The target is the toxin Doc from Myxococcia.

Target sequence: MSDPLFLDVDDVLLIHEEQLATYGGAAGIRDIGLLESAVAMPRASAGGELAHEDLFAMAAAYAFHIAQNQPFVDGNKRTGLLAAIVFLDLNGISISDPAGGLYDAMIAVAERRLDKAALATQFRHLAAGFGGA

Starting minibinder: SVEEEIKERVKKYLEEEGIPIPDNFDRVFKRLMERFSKKPDPETEEGRERFFNIIKSFPKYPYL

Co-folded model of the target and the binder:
């Protein structure tokens, strides 16, 4: 019960396919190996220890690596972000983004102006539902 | 049914938020429910809430 429920490649492919079918963009996978690499990162380990310390770091890994690896022809940012949100919800964490800050955050990730740790911090903040630190 | 209750709740949320409901929403809803229903069981209150949150998030960043 404490083990995270990770998304696999097929989960991310479904999200991508439906996003593009609904909202447009060029369909297709540019490089399946880059997708496989990005999807593997949240559960990555080094020396027998998980590389990502909590669910928010794992969610940020989905969003960050999908957006930066650009495995799809189009829709890499929105697919990455939605994969992170789905991952968190499957694991019992809902985030709320009423100010729309995650839109700008994902653009910054894609432009290499926001790192994975900073994205994880933003997810942690949004999950509180209070804003009270 | 539980599925129809979740779908109607999402549609109401999107309308209240001014988020367009896509023409293919029923298909999207079905595919997301089918793919993710094994983890949060929609027959439980927690599962219904998790699916509501997942499905309502789908249309939030359409042009990112």

All structures and binding effects described here come from prediction rather than measurement.

Round 1 changes the binder's lysine 39 to tyrosine and serine 57 to alanine. Lys39, in helix 2, lies against target Leu5 and Leu90, while Ser57, in helix 3, only grazes target Leu82 and Ile85. As a result of the two mutations, much predicted affinity is gained, and the variant becomes the current lead. Tyr39 keeps the leucine contacts and adds hydrogen bonds to target Asp11 and the Phe6 backbone, while Ala57 remains marginal. A ring tipped with a hydroxyl plausibly suits this partly greasy, partly polar site, though neither mutation is tested alone.

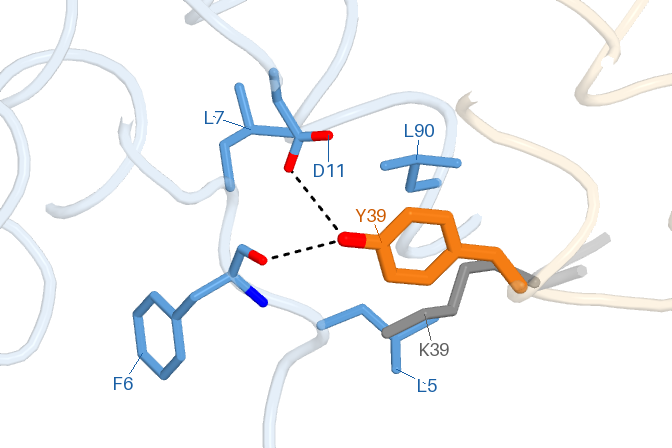
Lysine 39 to tyrosine near target Leu5, Phe6, Asp11 and Leu90, with the old side chain gray, the new one orange and target residues blue. Dashes in these pictures mark polar contacts in a single prediction; the text follows the consensus of the predictions, so the two can differ.

Round 2 changes lysine 38 to leucine and arginine 50 to lysine. Lys38 forms a salt bridge with target Asp8, and Arg50, in helix 3, rests on target Leu90 and hydrogen-bonds to its backbone. Owing to this pair, the modelled complex weakens sharply, and the lead stands. The variant has no reliable placement on the target, so there are no new contacts to read and neither mutation can be singled out.

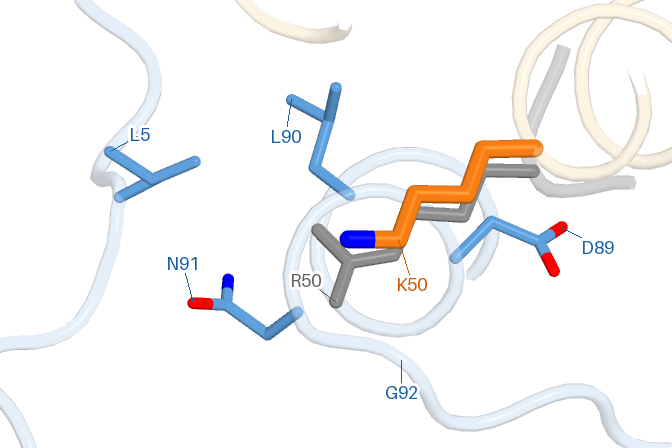
Arginine 50 to lysine, with target Asp89, Leu90, Asn91 and Gly92.

Round 3 changes tyrosine 63 to asparagine in the binder's C-terminal loop, where the ring just brushes target Tyr23 and Tyr103. Predicted affinity for the variant stays about the same, and it is not kept. Asn63 makes only glancing contact with target Tyr103, and the ring probably had little to contribute.

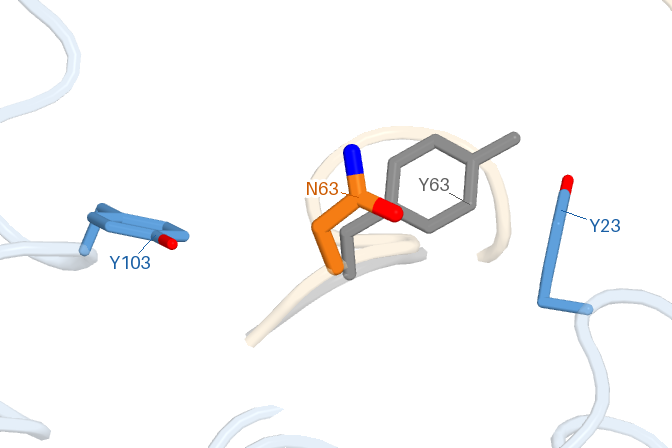
Tyrosine 63 to asparagine, with target Tyr23 and Tyr103.

Round 4 changes phenylalanine 36 to tyrosine. This helix 2 residue sits against target Asp11, Val86 and Leu90. Introducing the mutation greatly decreases predicted affinity, and it is discarded. Tyr36 still meets Val86 and Leu90 but not Asp11. Elsewhere, binder Tyr39 leaves target Leu5, and binder Phe58 leaves target Thr22 and Tyr23. The site may be too snug and nonpolar for an added hydroxyl, so that the binder shifts to accommodate it.

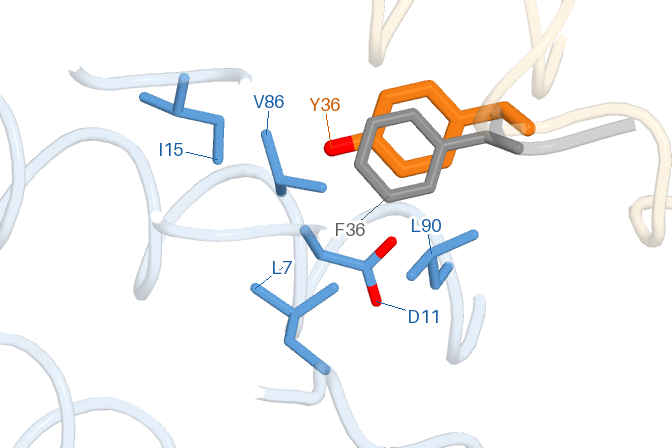
Phenylalanine 36 to tyrosine, with target Leu7, Asp11, Ile15, Val86 and Leu90.

Round 5 changes arginine 27 to tyrosine, arginine 31 to leucine and phenylalanine 36 to valine, all in helix 2. Both arginines form salt bridges with target Glu18, and Arg31 also pairs with Glu17 and lies on Leu14. Phe36 covers target Asp11, Val86 and Leu90. With these mutations applied, binding is predicted to be much reduced, and the lead is unchanged. Tyr27 rests on both glutamates and hydrogen-bonds to Glu17, Leu31 keeps only Leu14, and Val36 has no lasting contact. Lost charge pairing and an underfilled hydrophobic site could each be responsible.

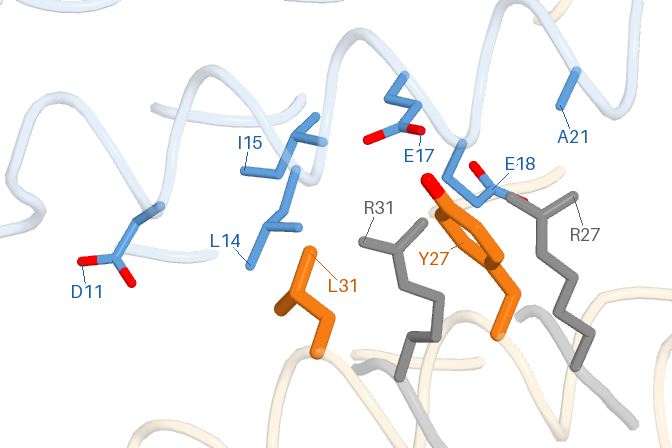
Arginine 27 to tyrosine and arginine 31 to leucine, with target Leu14, Glu17 and Glu18.

Round 6 changes leucine 32 to phenylalanine, lysine 38 to leucine and phenylalanine 51 to leucine. Leu32, in helix 2, touches target Leu14, Lys38 pairs with target Asp8, and Phe51, in helix 3, has no persistent target contact. As a result of the three mutations, predicted affinity rises substantially, and all are carried into the new lead. Phe32 spreads across target Leu14, Ile15 and Glu18, while neither new leucine holds a contact. The broader ring may cover the target helix better, but the gain belongs to the set. The Lys38 salt bridge appears dispensable here.

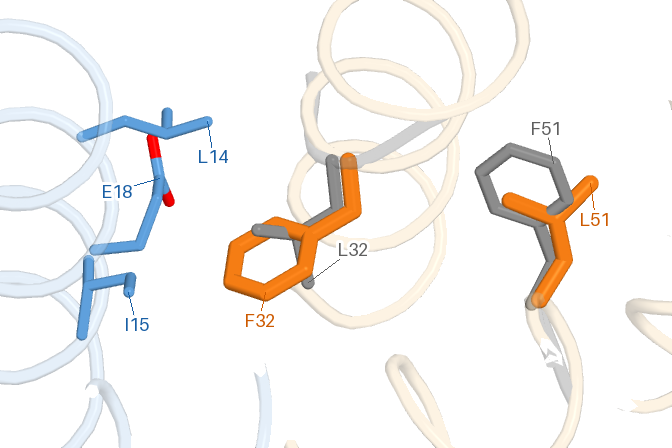
Leucine 32 to phenylalanine and phenylalanine 51 to leucine, with target Leu14, Ile15 and Glu18.

Round 7 changes lysine 11 to leucine in helix 1, at a position with no stable target contact. The modelled complex holds much as before, and the lead stays. Leu11 does not engage the target either, which probably explains why trading a charge for a hydrophobic group matters so little.

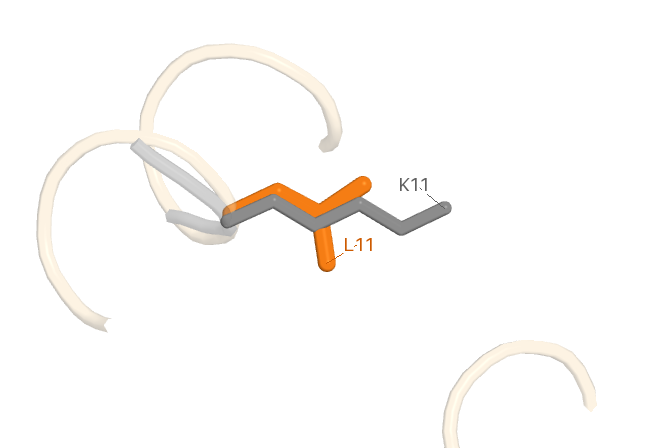
Lysine 11 to leucine, with no target residue near enough to draw.

Round 8 tries tyrosine 63 to asparagine again. In the current lead, Tyr63 lies on target Tyr23 and makes a backbone hydrogen bond to target Tyr103. Predicted affinity for the variant is essentially level, and Tyr63 remains. Asn63 only skims Tyr103, so even these closer contacts seem to be worth little.

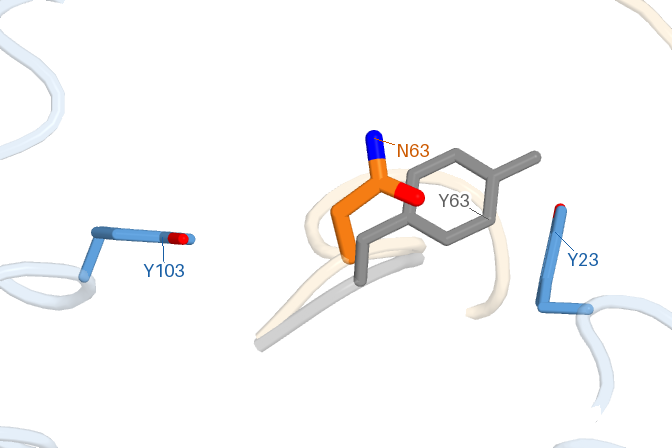
Tyrosine 63 to asparagine in the round 6 lead, with target Tyr23 and Tyr103.

Round 9 changes tyrosine 39 to histidine. In this lead, the tyrosine's steady contact is with target Leu5. Introducing histidine leaves predicted affinity about unchanged, and the mutation is not adopted. His39 also lies against Leu5, suggesting that a smaller ring can do the same job.

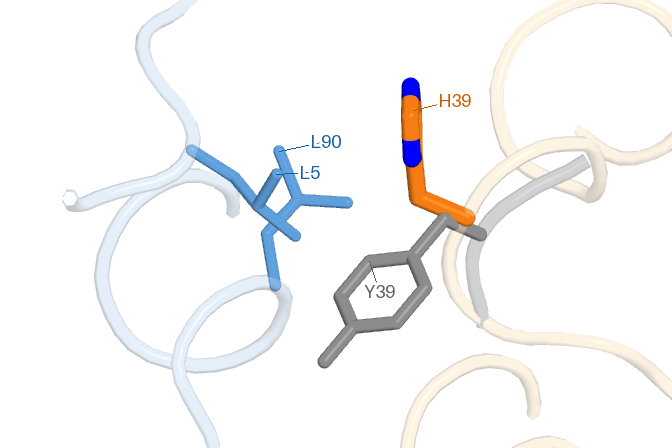
Tyrosine 39 to histidine, with target Leu5 and Leu90.

Round 10 changes asparagine 53 to arginine in helix 3, where the asparagine rests against target Asp89. With this mutation applied, predicted binding is greatly reduced, and the lead keeps Asn53. Arg53 does form a salt bridge with Asp89, but binder Arg50 loses its contact with target Gly92. A second long cation one helical turn away may crowd or repel Arg50, costing more than the new ion pair returns.

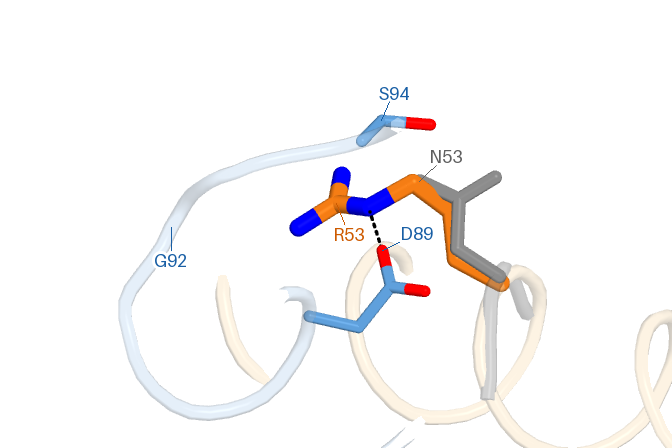
Asparagine 53 to arginine, with target Asp89, Gly92 and Ser94.

Round 11 changes arginine 35 to alanine. From helix 2, Arg35 forms salt bridges with target Asp8 and Asp11 and lies along Asp10 and Leu14. As a result of the mutation, much predicted affinity is lost, and it is dropped. Ala35 retains only Leu14, while binder Val28 and Tyr39 slip off target Glu18 and Leu5, respectively. This cluster of aspartates probably needs a long, positively charged partner.

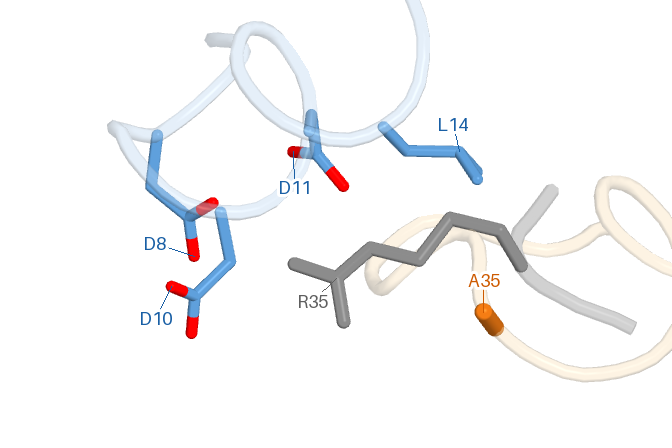
Arginine 35 to alanine, with target Asp8, Asp10, Asp11 and Leu14.

Round 12 changes arginine 50 to methionine. Arg50 hydrogen-bonds to the backbone of target Leu90 and touches Gly92, where a target helix ends. Owing to this mutation, the modelled complex weakens markedly, and the lead is retained. Met50 merely grazes target Leu5, Asp89 and Leu90. The end of a helix exposes backbone carbonyls that welcome a positively charged hydrogen-bond donor, and methionine's inability to serve as one likely explains the loss.

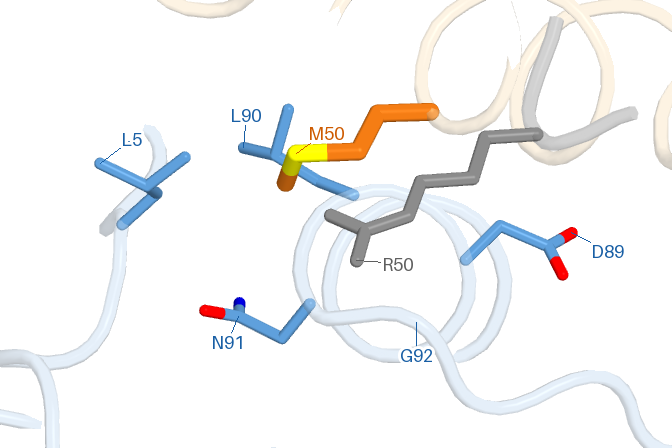
Arginine 50 to methionine, with target Leu5, Asp89, Leu90 and Gly92.

Round 13 changes proline 40 to valine in the loop after helix 2, where the proline sits on target Leu90. Predicted affinity for the variant goes up, and it becomes the current lead. Val40 itself only brushes target Leu5 and Leu90, but neighboring Tyr39 now lies against target Asp11 and Leu90 and recovers its hydrogen bond to Asp11. The benefit is probably indirect: removing proline's backbone constraint may let the tyrosine settle more closely.

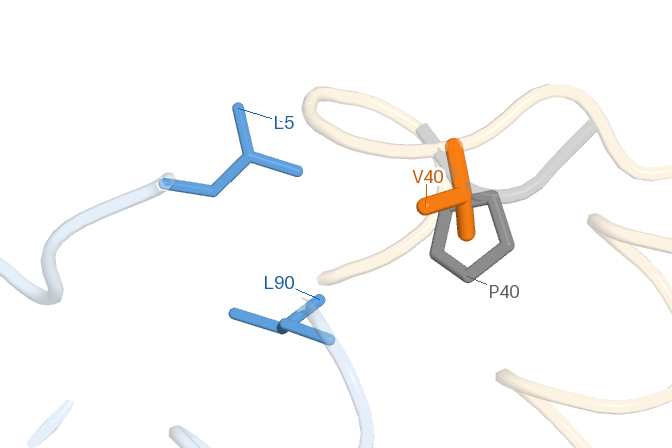
Proline 40 to valine, with target Leu5 and Leu90.

Round 14 changes arginine 27 to lysine, arginine 35 to tyrosine and proline 59 to phenylalanine. Arg27 pairs with target Glu18, Arg35 pairs with target Asp8 and Asp11 while touching Leu14, and Pro59, in the C-terminal loop, grazes target Tyr23. Introducing these mutations decreases predicted affinity, and none is kept. Lys27 holds no contact, and Phe59 is as peripheral as the proline. Tyr35 hydrogen-bonds to Asp11 and keeps Leu14, but offers no charge. The missing salt bridges are a likely cause, consistent with round 11, although the three effects cannot be separated.

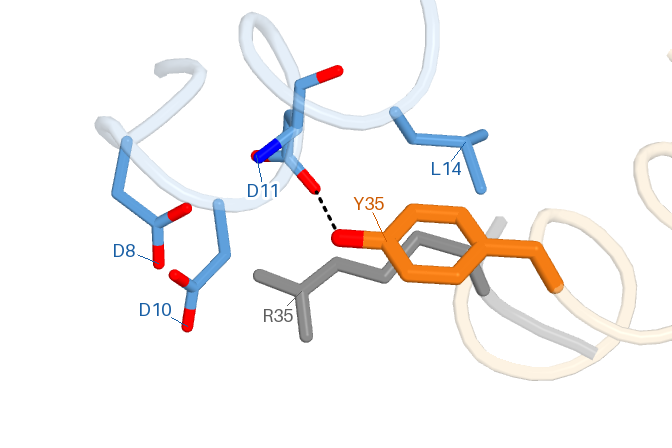
Arginine 35 to tyrosine, with target Asp8, Asp10, Asp11 and Leu14.

Round 15 changes isoleucine 54 to lysine. Ile54, in helix 3, nestles against target Val86, Asp89 and Leu90. With lysine in place, binding is predicted to be severely reduced, and the lead stands. No trustworthy arrangement of the complex emerges. Burying a charge against valine and leucine is presumably too costly, even with an aspartate nearby.

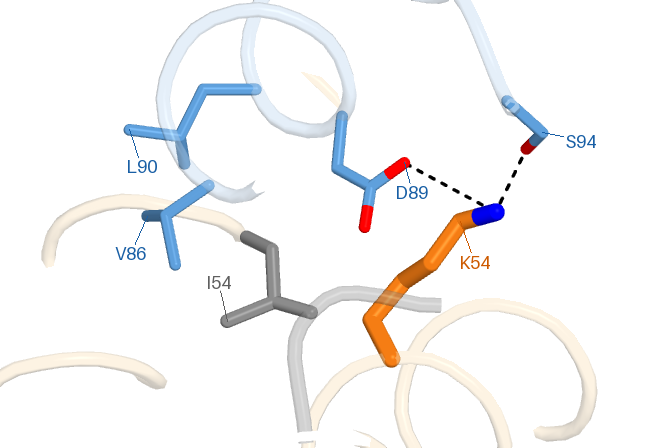
Isoleucine 54 to lysine, with target Val86, Asp89, Leu90 and Ser94.

Round 16 changes phenylalanine 32 to leucine, arginine 50 to lysine and alanine 57 to serine. Phe32 covers target Leu14, Ile15 and Glu18. Arg50 hydrogen-bonds to the target's Leu90 backbone and lies along Leu90, Asn91 and Gly92, and Ala57 skims target Leu82 and Ile85. As a result of these mutations, predicted affinity is neither clearly gained nor lost, and the lead stays. Leu32 reaches only Leu14, Ser57 is marginal, and Lys50 preserves the backbone hydrogen bond. Neither Phe32 nor Ala57 therefore looks essential in this background. Both round 2 mutations are present here, so that earlier loss probably depended on the surrounding sequence.

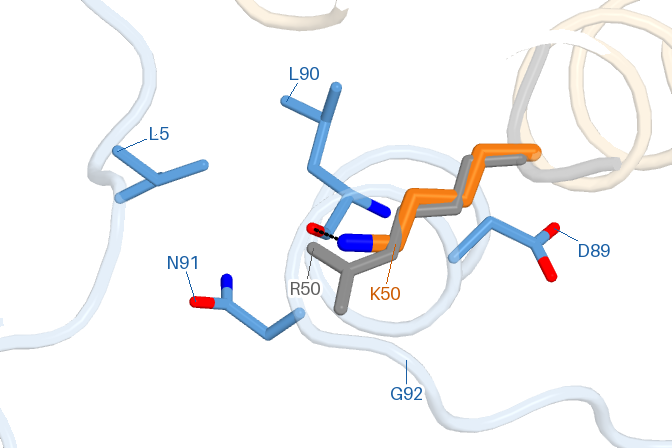
Arginine 50 to lysine in the round 13 lead, with target Asp89, Leu90, Asn91 and Gly92.

Round 17 changes isoleucine 54 to valine and leucine 64 to phenylalanine. Ile54 contacts target Val86, Asp89 and Leu90, and the C-terminal Leu64 sits among target Lys77, Arg78, Leu81, Tyr103 and Met106. The modelled complex stays about as strong as before, and the pair is not carried forward. Both replacements keep those contacts, and Phe64 adds a backbone hydrogen bond to Arg78. Each site seems to accept some change in size when the side chain stays hydrophobic.

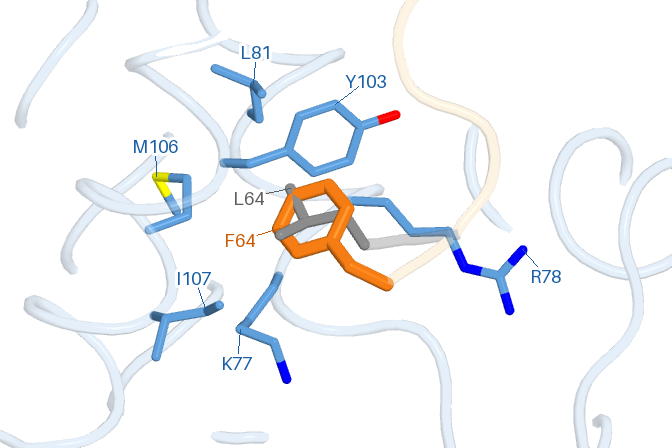
Leucine 64 to phenylalanine, with target Lys77, Arg78, Leu81, Tyr103 and Met106.

Round 18 changes valine 28 to isoleucine, arginine 50 to glutamine and isoleucine 54 to asparagine. Val28, in helix 2, touches target Glu18, Arg50 holds the target's Leu90 backbone, and Ile54 lies on target Val86, Asp89 and Leu90. Predicted affinity for the variant goes far down, and it is set aside. Ile28 keeps Glu18, but Gln50 has no stable contact and Asn54 only brushes Asp89 and Leu90. Losing the charge at 50 and the hydrophobic group at 54 could each account for this, judging from rounds 12 and 15.

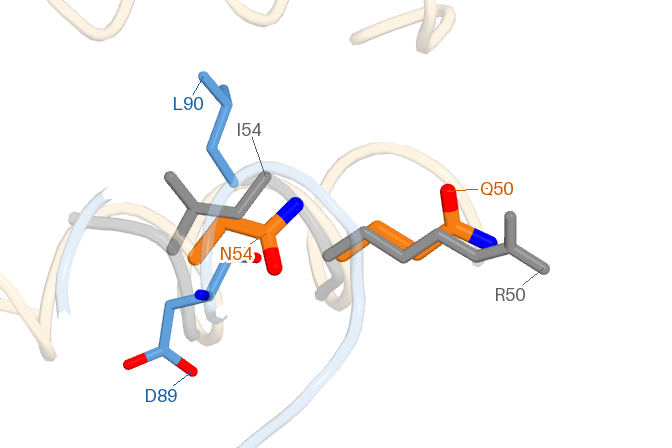
Arginine 50 to glutamine and isoleucine 54 to asparagine near target Asp89 and Leu90, with the old binder overlaid on the new pose.

Round 19 changes asparagine 24 to glutamine and valine 40 to leucine, both in loops. Asn24 touches and hydrogen-bonds to target Thr22, while Val40 grazes target Leu5 and Leu90. Introducing the pair leaves predicted affinity roughly unchanged, and the lead remains. Gln24 keeps the contact without the hydrogen bond. Leu40 settles on Leu90, but binder Phe36 loses that residue and binder Tyr39 loses target Leu5. These small gains and losses may simply cancel.

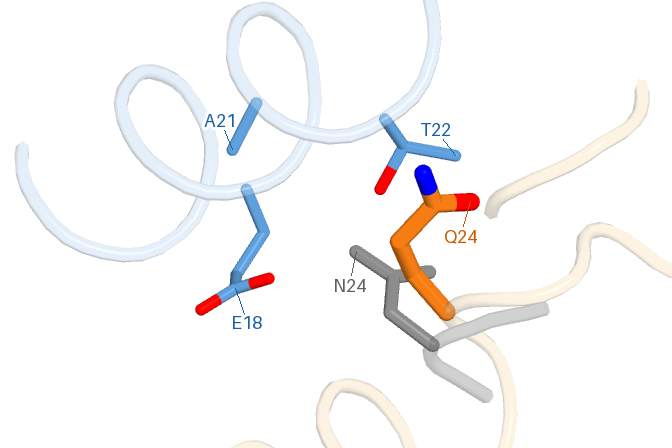
Asparagine 24 to glutamine, with target Glu18, Ala21 and Thr22.

The best design overall is the round 13 lead, which is predicted to bind far better than the start and has a confidently modelled interface. It carries leucine 32 to phenylalanine, lysine 38 to leucine, lysine 39 to tyrosine, proline 40 to valine, phenylalanine 51 to leucine and serine 57 to alanine.

Final minibinder: SVEEEIKERVKKYLEEEGIPIPDNFDRVFKRFMERFSLYVDPETEEGRERLFNIIKAFPKYPYL

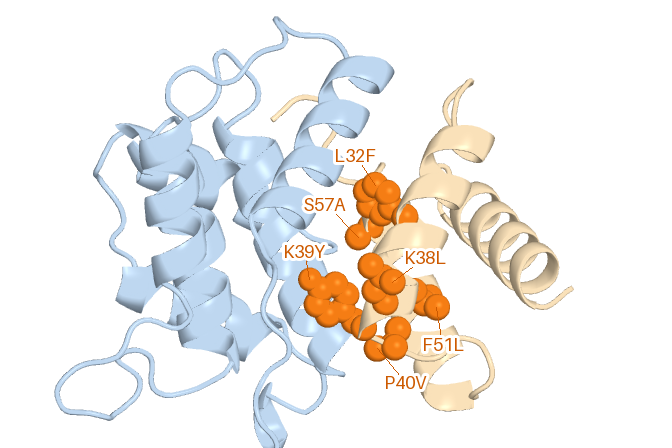
The whole final complex, with the target pale blue, the binder pale orange and side chains that differ from the start as orange spheres.

Against Doc, the predictions favor a hydrophobic center flanked by well-placed positive charges. The patch around target Val86 and Leu90 prefers phenylalanine at binder position 36 and isoleucine or valine at 54. The target's Asp8 and Asp11 call for arginine at 35, and its Leu90 backbone for arginine at 50, or lysine in some backgrounds. Binder Arg27 and Arg31 pair with the target's glutamates and look worth keeping, though they were changed only in combinations.

A ring at 39 suits target Leu5, and valine is favored over proline at 40. Binder Leu64, or phenylalanine in its place, fills the site around target Leu81 and Met106. Binder Phe58, Tyr61 and Pro62 also make extensive contacts but were never varied, while positions 11 and 63 appear tolerant. The predictions argue against a hydroxyl or a small side chain at 36, polar or charged residues at 54, neutral residues at 35 or 50, and arginine at 53, even though it makes a salt bridge.